# Fitting an antibody to a DUF6292 domain-containing protein

The antibody Fv considered here covers a mixed surface on a DUF6292 domain-containing protein from Pseudonocardiaceae. Strands present aromatic side chains, a helical segment adds alanines, and the adjoining loops carry acidic residues and an arginine. All structures and outcomes below are computed predictions, untested by experiment.

Target sequence: MKPDPGHVEATALRDYVETVAELLRVEPAASWSEPGSPSTAYIALAARHAGRFLMLQWTADSGWSLAVEPDGAEEPAVLARWPEPARPRPAVVARRVHEALTEAASHAKGSTHEPDSR

Starting antibody: VH: QVQLQQSGPRLVRPSQTLSLTCAISGDSVNSPFFSWSWIRQSPSRGLEWLGRTGSKFRPGNDYAVSVKSRITVNPDTSRNQFTLQLNSVTPEDTALYYCARGRSRATNPLGSFTYWGQGTLVTVSS VL: QSALTQPASVSGSPGQSITISCTGTSSDIGGNDYVSWYQQHPDKAPKVLLYEVSRRASGVSSRFSGSKSGNTASLTISGLQAEDQADYHCSSWASGNTVVFGGGTKLTVL

Modelled complex:
Amino acid sequence: MKPDPGHVEATALRDYVETVAELLRVEPAASWSEPGSPSTAYIALAARHAGRFLMLQWTADSGWSLAVEPDGAEEPAVLARWPEPARPRPAVVARRVHEALTEAASHAKGSTHEPDSR
Amino acid sequence: QVQLQQSGPRLVRPSQTLSLTCAISGDSVNSPFFSWSWIRQSPSRGLEWLGRTGSKFRPGNDYAVSVKSRITVNPDTSRNQFTLQLNSVTPEDTALYYCARGRSRATNPLGSFTYWGQGTLVTVSS
Amino acid sequence: QSALTQPASVSGSPGQSITISCTGTSSDIGGNDYVSWYQQHPDKAPKVLLYEVSRRASGVSSRFSGSKSGNTASLTISGLQAEDQADYHCSSWASGNTVVFGGGTKLTVL
Repeated sequence: MKPDPGHVEATALRDYVETVAELLRVEPAASWSEPGSPSTAYIALAARHAGRFLMLQWTADSGWSLAVEPDGAEEPAVLARWPEPARPRPAVVARRVHEALTEAASHAKGSTHEPDSR
Repeated sequence: QVQLQQSGPRLVRPSQTLSLTCAISGDSVNSPFFSWSWIRQSPSRGLEWLGRTGSKFRPGNDYAVSVKSRITVNPDTSRNQFTLQLNSVTPEDTALYYCARGRSRATNPLGSFTYWGQGTLVTVSS
Repeated sequence: QSALTQPASVSGSPGQSITISCTGTSSDIGGNDYVSWYQQHPDKAPKVLLYEVSRRASGVSSRFSGSKSGNTASLTISGLQAEDQADYHCSSWASGNTVVFGGGTKLTVL
């Protein structure tokens, strides 16, 4: 039985992205991938920054980035980028994300006074 | 700033199609992070969610069972708006109709409607 | 008939706390945490207060808090003010990827 090449590529990308999500303790339904030129991916994170959800974005050309989900037509605010290598092993991605989330939490603790949605 | 502006007729005859439009500013109808819903309100039934657009991360429209056979919600990218069509209306469809933005995430649809249109009172009568 | 049950009305005096209940089933409130609360003043569209049971929307006073136990969600308003007089609606995700609302609760501040 010979799978179609586009199906093989899509399956491999999905498996990669779902492995990253699993290591971050994110349900597979919280991730999405699309093969293309370039291939892209997205992972919905439970973590927040200034009251808004964080997300992971990936493209085959620019690698992974951690960003704040936008509200409206604004550009996503990028908190961290990891362009090289563009497709690292899932464990590398998970460690980088964990470190970035820990650093963001440390800065938030230093600002403990009045609530601010900014 | 996100705003939703509704338009459409206020009187519709029984058996006709109710059509309403919701124009979006400050956001995109194609945003992968949001879905676009129609909700109506009447004294007898209160708020009633009717349906929503799909999005990139959650494709496919969803509709309330009570209206599923009669409803269509369509995005219009070129005008940055979305529409409601409700076929074969009866006086029981008389209500104040709202459009609203809901959050859409890959994990689950969220019903947190953060922005609402101004409302359109639609009367269905002869 | 609403899918979620709320009391038709509640009342309180300025400075007091009140709680509004919203009861559903395991197919909605009991099966997920996607529960929201809305405030609606006369002739106005609803405004989201809480989402995901207890998270406050941007700009919403900490006087508004939420919780859930089993099939019942609760909205608590502490330090009642005259401006809190309004209708309050709960909503929940429901099986089949739908949304259901409660019948609404009219809050009177005496």

Residues are numbered sequentially along each chain, not by an antibody convention. Each step mutates the incumbent, the best design so far, and is compared with it.

## CDR-H3 against the strands

Step 1 combines heavy-chain R105→A/A106→M, and predicted binding is far weaker. In the incumbent, heavy-chain R105 lies against target A44, F53 and E69, forms a salt bridge with E69 and hydrogen-bonds to the backbone of L45. Heavy-chain A106 touches target A30. The mutant cannot be placed reliably on the target. Either the missing arginine or the bulkier methionine could be responsible.

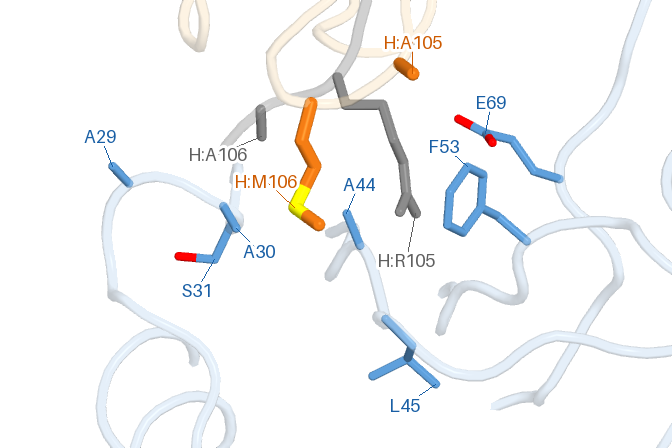
Heavy-chain R105→A/A106→M is shown near target A30, A44, F53 and E69, with old side chains gray, new ones orange and target residues blue. Each close-up shows one of several predicted models, with close polar atoms joined by dashes; the text counts only contacts that most of the models share.

Step 2 makes heavy-chain R105→V alone and ranks far worse. Again, no dependable binding geometry emerges. Valine is hydrophobic but short and uncharged, so it presumably cannot replace arginine's reach or polar bonds. Changing this position is enough for a large loss.

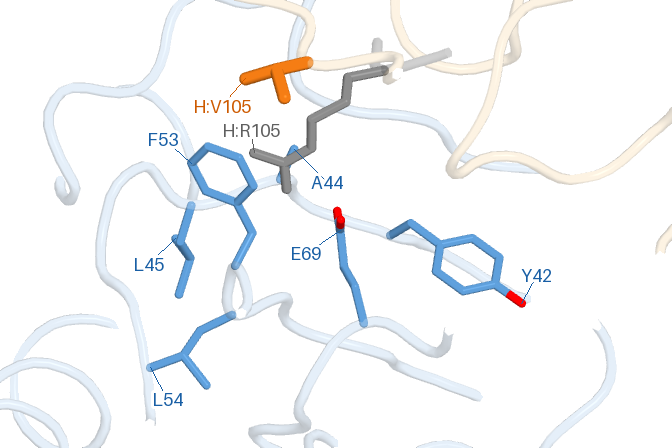
Heavy-chain R105→V is shown with target A44, L45, F53 and E69.

## CDR-H1 beside the acidic loop

In step 3, heavy-chain D27→E is computed to be strongly unfavorable. The aspartate rests against target G72, whereas the mutant's placement is uncertain. Because the charge is conserved, the result suggests a close fit that cannot accommodate an extra methylene group.

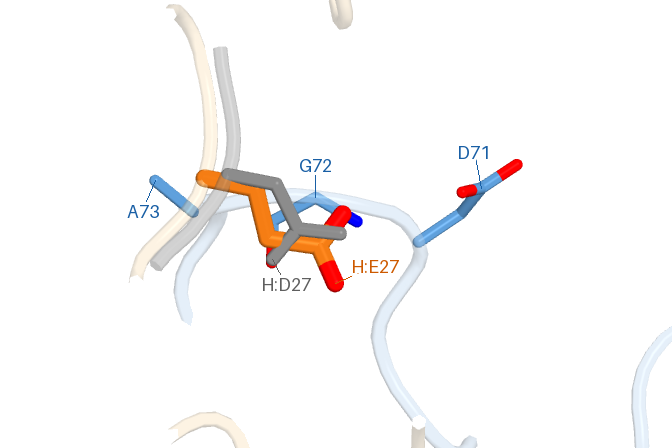
Heavy-chain D27→E is overlaid on the incumbent's pose beside target D71, G72 and A73.

## CDR-H3 charges and the CDR-H2 loop

Step 4 pairs heavy-chain G60→D/R103→K, and predicted affinity is higher. Neither glycine nor aspartate at position 60 keeps a steady hold on the target. Lysine at 103 preserves the salt bridge to target E69 but gives up arginine's contact with target F53, while heavy-chain T107 loses touch with target A30. These contacts do not explain the gain, and neither mutation can be credited alone. Both pass into the new incumbent.

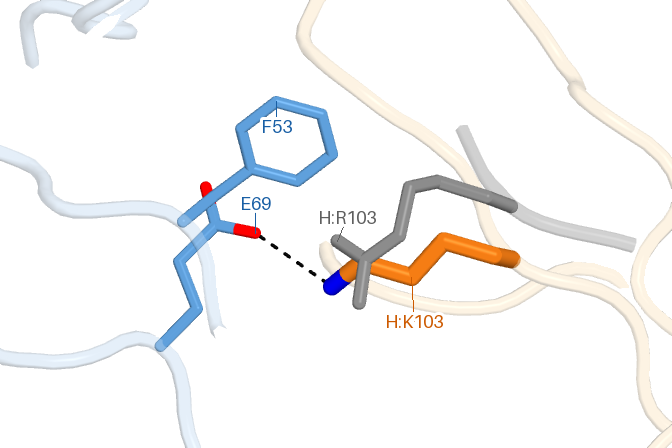
Heavy-chain R103→K is shown with target F53 and E69.

Step 5, heavy-chain K103→D, is predicted to diminish binding greatly. The salt bridge to target E69 disappears, and the aspartate finds no lasting partner. New contacts from heavy-chain F57 to target A30 and S31, and from heavy-chain R105 to target E69, do not compensate. Since arginine and lysine both pair with E69, this position appears to need a positive charge.

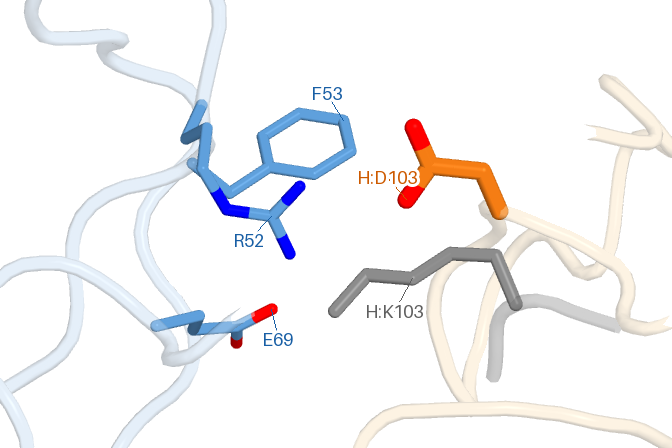
Heavy-chain K103→D is shown with target R52, F53 and E69.

With heavy-chain S55→P in step 6, predicted binding is much weaker. Neither residue consistently touches the target, so direct contacts offer no explanation. Proline restricts the backbone and might distort the loop that carries heavy-chain K56 and F57.

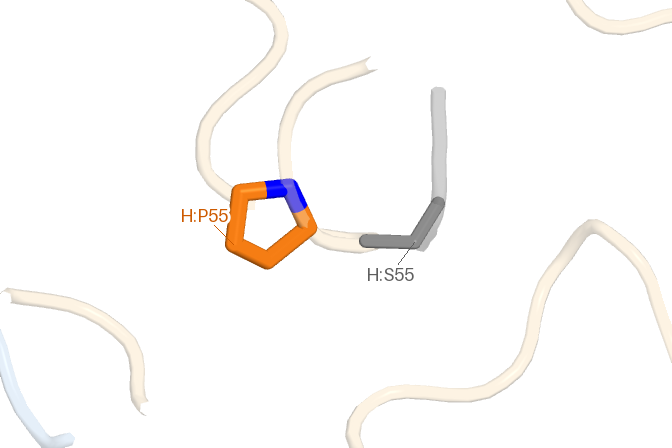
Heavy-chain S55→P is shown with no target residue close enough to draw.

## Heavy-chain contacts and the light-chain edge

Step 7 introduces heavy-chain R105→F/light-chain Y51→Q and ranks far worse. The incumbent's arginine now hydrogen-bonds to the backbones of target L45 and L54 while still pairing with E69. The tyrosine, a framework residue, only grazes target G51. No reliable complex is obtained for the mutant. Phenylalanine's inability to make the arginine's polar bonds is a plausible cause, although the light-chain mutation may contribute.

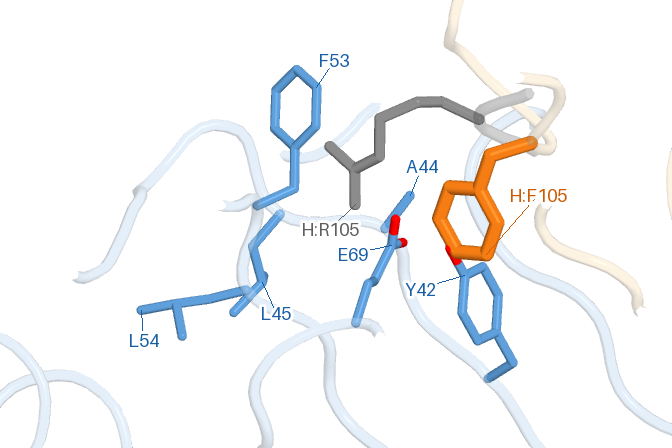
Heavy-chain R105→F is overlaid on the incumbent's pose among target L45, F53, L54 and E69.

For step 8, heavy-chain G26→I/light-chain R55→K, predicted affinity is far lower. Heavy-chain G26 shares a backbone hydrogen bond with target A73, and light-chain R55 lies against target R48 despite their like charges. The mutant's position on the target is unresolved. Isoleucine may disfavor a backbone shape open to glycine, or lysine may pack less well than arginine's flat guanidinium group. This step cannot separate the two effects.

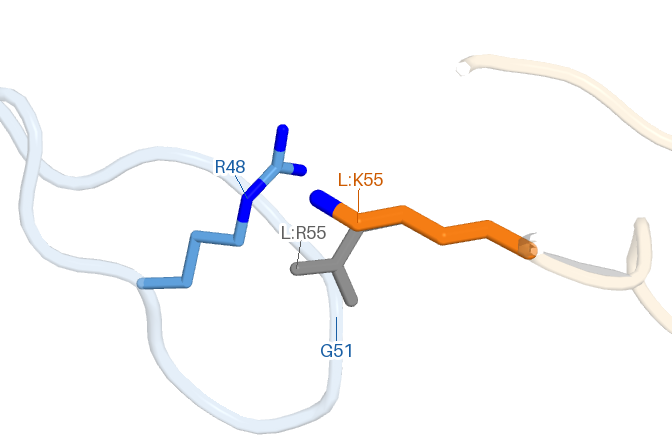
Light-chain R55→K is overlaid on the incumbent's pose near target R48 and G51.

## CDR-H2 and the aromatic patch

Heavy-chain P59→S, in step 9, leaves predicted binding essentially unchanged. Neither side chain has a persistent target contact, and proline's rigidity seems dispensable here. The incumbent keeps P59.

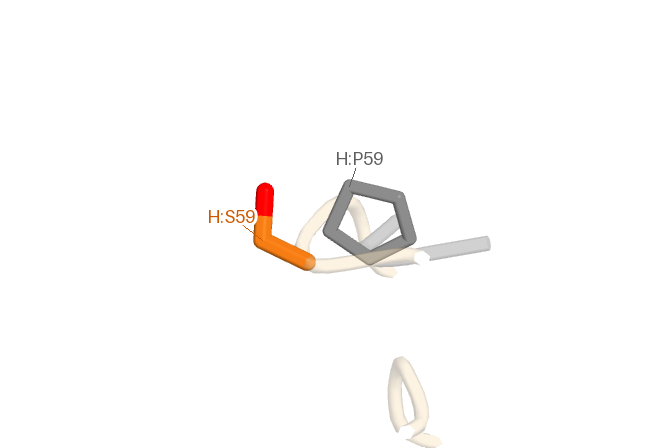
Heavy-chain P59→S is shown with no target residue within drawing distance.

Step 10 makes heavy-chain F57→Y and ranks about level with the incumbent. Phenylalanine sits against target W32 and Y42, whereas tyrosine retains only the W32 contact. An aromatic ring beside W32 may be sufficient, with the hydroxyl adding no net benefit. The mutation is not carried forward.

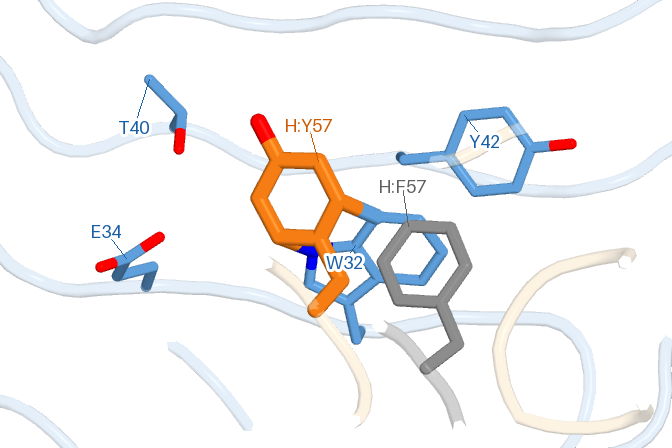
Heavy-chain F57→Y is shown with target W32, E34, T40 and Y42.

## CDR-H1 at target G72

Step 11, heavy-chain D27→H, is computed to be highly unfavorable. Histidine replaces the small acid beside target G72 with a ring, and the antibody no longer docks in a well-defined way. Glutamate keeps the charge and histidine does not, yet both fare badly, so their greater size is a plausible common cause.

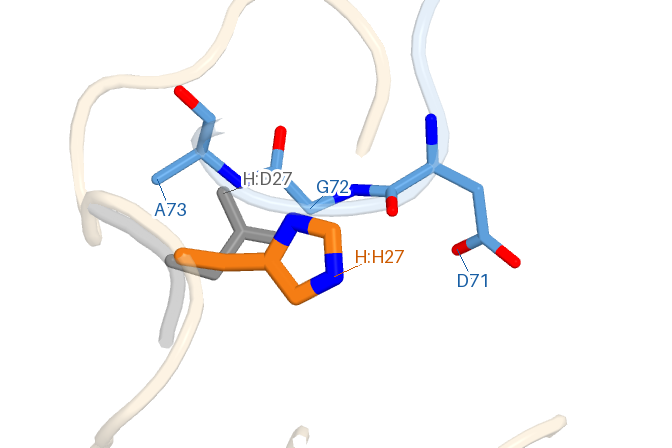
Heavy-chain D27→H is overlaid on the incumbent's pose beside target D71, G72 and A73.

## CDR-L3 and CDR-H3

In step 12, light-chain W93→L is predicted to boost binding. Neither residue engages the target steadily, but contacts shift elsewhere. Heavy-chain T107 gains contacts with target E27 and A29, and heavy-chain D27 comes near the like-charged target D71. The smaller side chain may let CDR-H3 settle more closely, outweighing any repulsion between the acids. The mutation joins the incumbent.

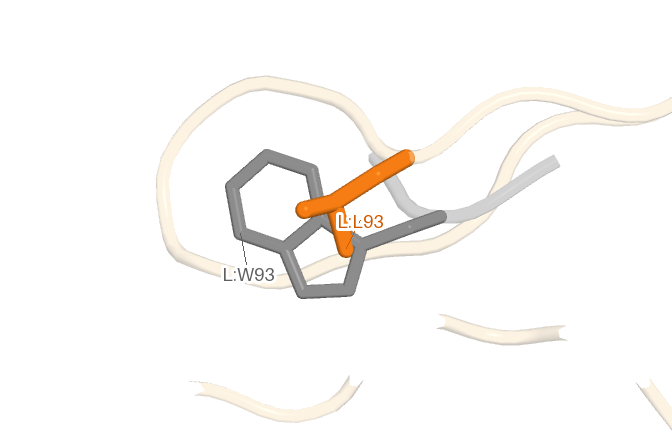
Light-chain W93→L is shown with no target residue near enough to include.

Step 13 makes heavy-chain R105→K, and predicted binding is far weaker. Arginine links target A44, F53, E69 and the backbones of L45 and L54, while the lysine variant has no trustworthy placement. Charge alone evidently does not suffice. Taken with alanine, valine and phenylalanine, this result points to the guanidinium group, which can donate hydrogen bonds in several directions at once.

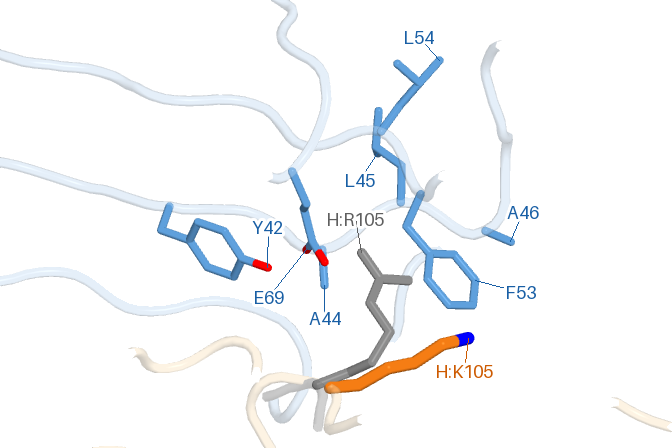
Heavy-chain R105→K is overlaid on the incumbent's pose among target A44, L45, F53, L54 and E69.

With heavy-chain N108→R in step 14, predicted affinity is lower. Position 108 has no stable target contact in either form. Its neighbor, heavy-chain T107, gains a hydrogen bond to the backbone of target A29 but loses its packing against target E27, A29 and A30. The exchange appears to cost more than it returns, and N108 stays.

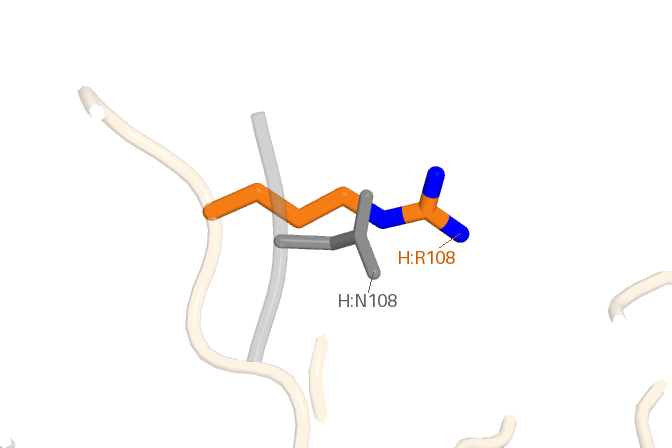
Heavy-chain N108→R is shown with no target residue in drawing range.

## The whole interface

The best design is the incumbent from step 12, carrying heavy-chain G60→D/R103→K and light-chain W93→L. It ranks far better than the starting antibody, and its interface is predicted with confidence.

Final antibody: VH: QVQLQQSGPRLVRPSQTLSLTCAISGDSVNSPFFSWSWIRQSPSRGLEWLGRTGSKFRPDNDYAVSVKSRITVNPDTSRNQFTLQLNSVTPEDTALYYCARGKSRATNPLGSFTYWGQGTLVTVSS VL: QSALTQPASVSGSPGQSITISCTGTSSDIGGNDYVSWYQQHPDKAPKVLLYEVSRRASGVSSRFSGSKSGNTASLTISGLQAEDQADYHCSSLASGNTVVFGGGTKLTVL

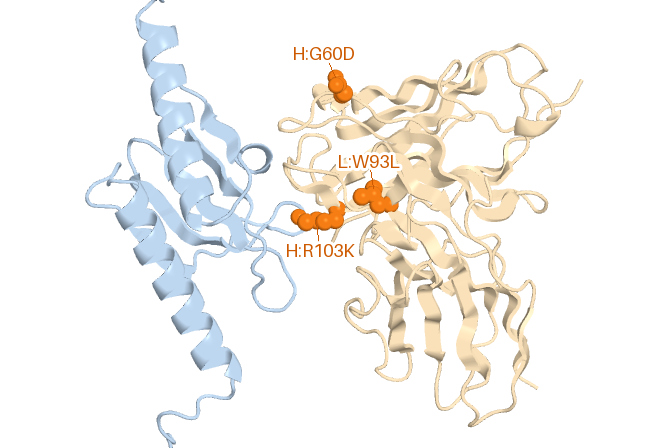
The final complex is shown with the target pale blue, the antibody pale orange and the side chains that differ from the start as orange spheres.

The predictions favor positive charges facing the target's acidic loop. Heavy-chain R101 pairs with target D71, and heavy-chain K103 and R105 pair with target E69. Position 103 accepts lysine or arginine, and in the final model its lysine also touches target F53. Position 105 appears to require arginine, which combines charge, packing and hydrogen bonds to the target backbone.

Around these charges, the modelled interface uses aromatic and nonpolar side chains. Heavy-chain F33 covers target Y42, M55, E69 and P70, and heavy-chain L110 meets target F53, although neither position is varied here. Either phenylalanine or tyrosine at heavy-chain 57 suits target W32. Small residues fit the margins: heavy-chain G26 and D27 beside target A73 and G72, and heavy-chain A106 and T107 by the target's helical alanines. Light-chain E52 adds a salt bridge to target R48, and leucine is preferred over tryptophan at light-chain 93, apparently through an indirect effect.

In the heavy chain, the predictions argue against replacing R105, placing an acid at 103, enlarging D27, or introducing proline at 55 or arginine at 108. Even conservative mutations, and those at positions with no steady target contact, can greatly weaken predicted binding.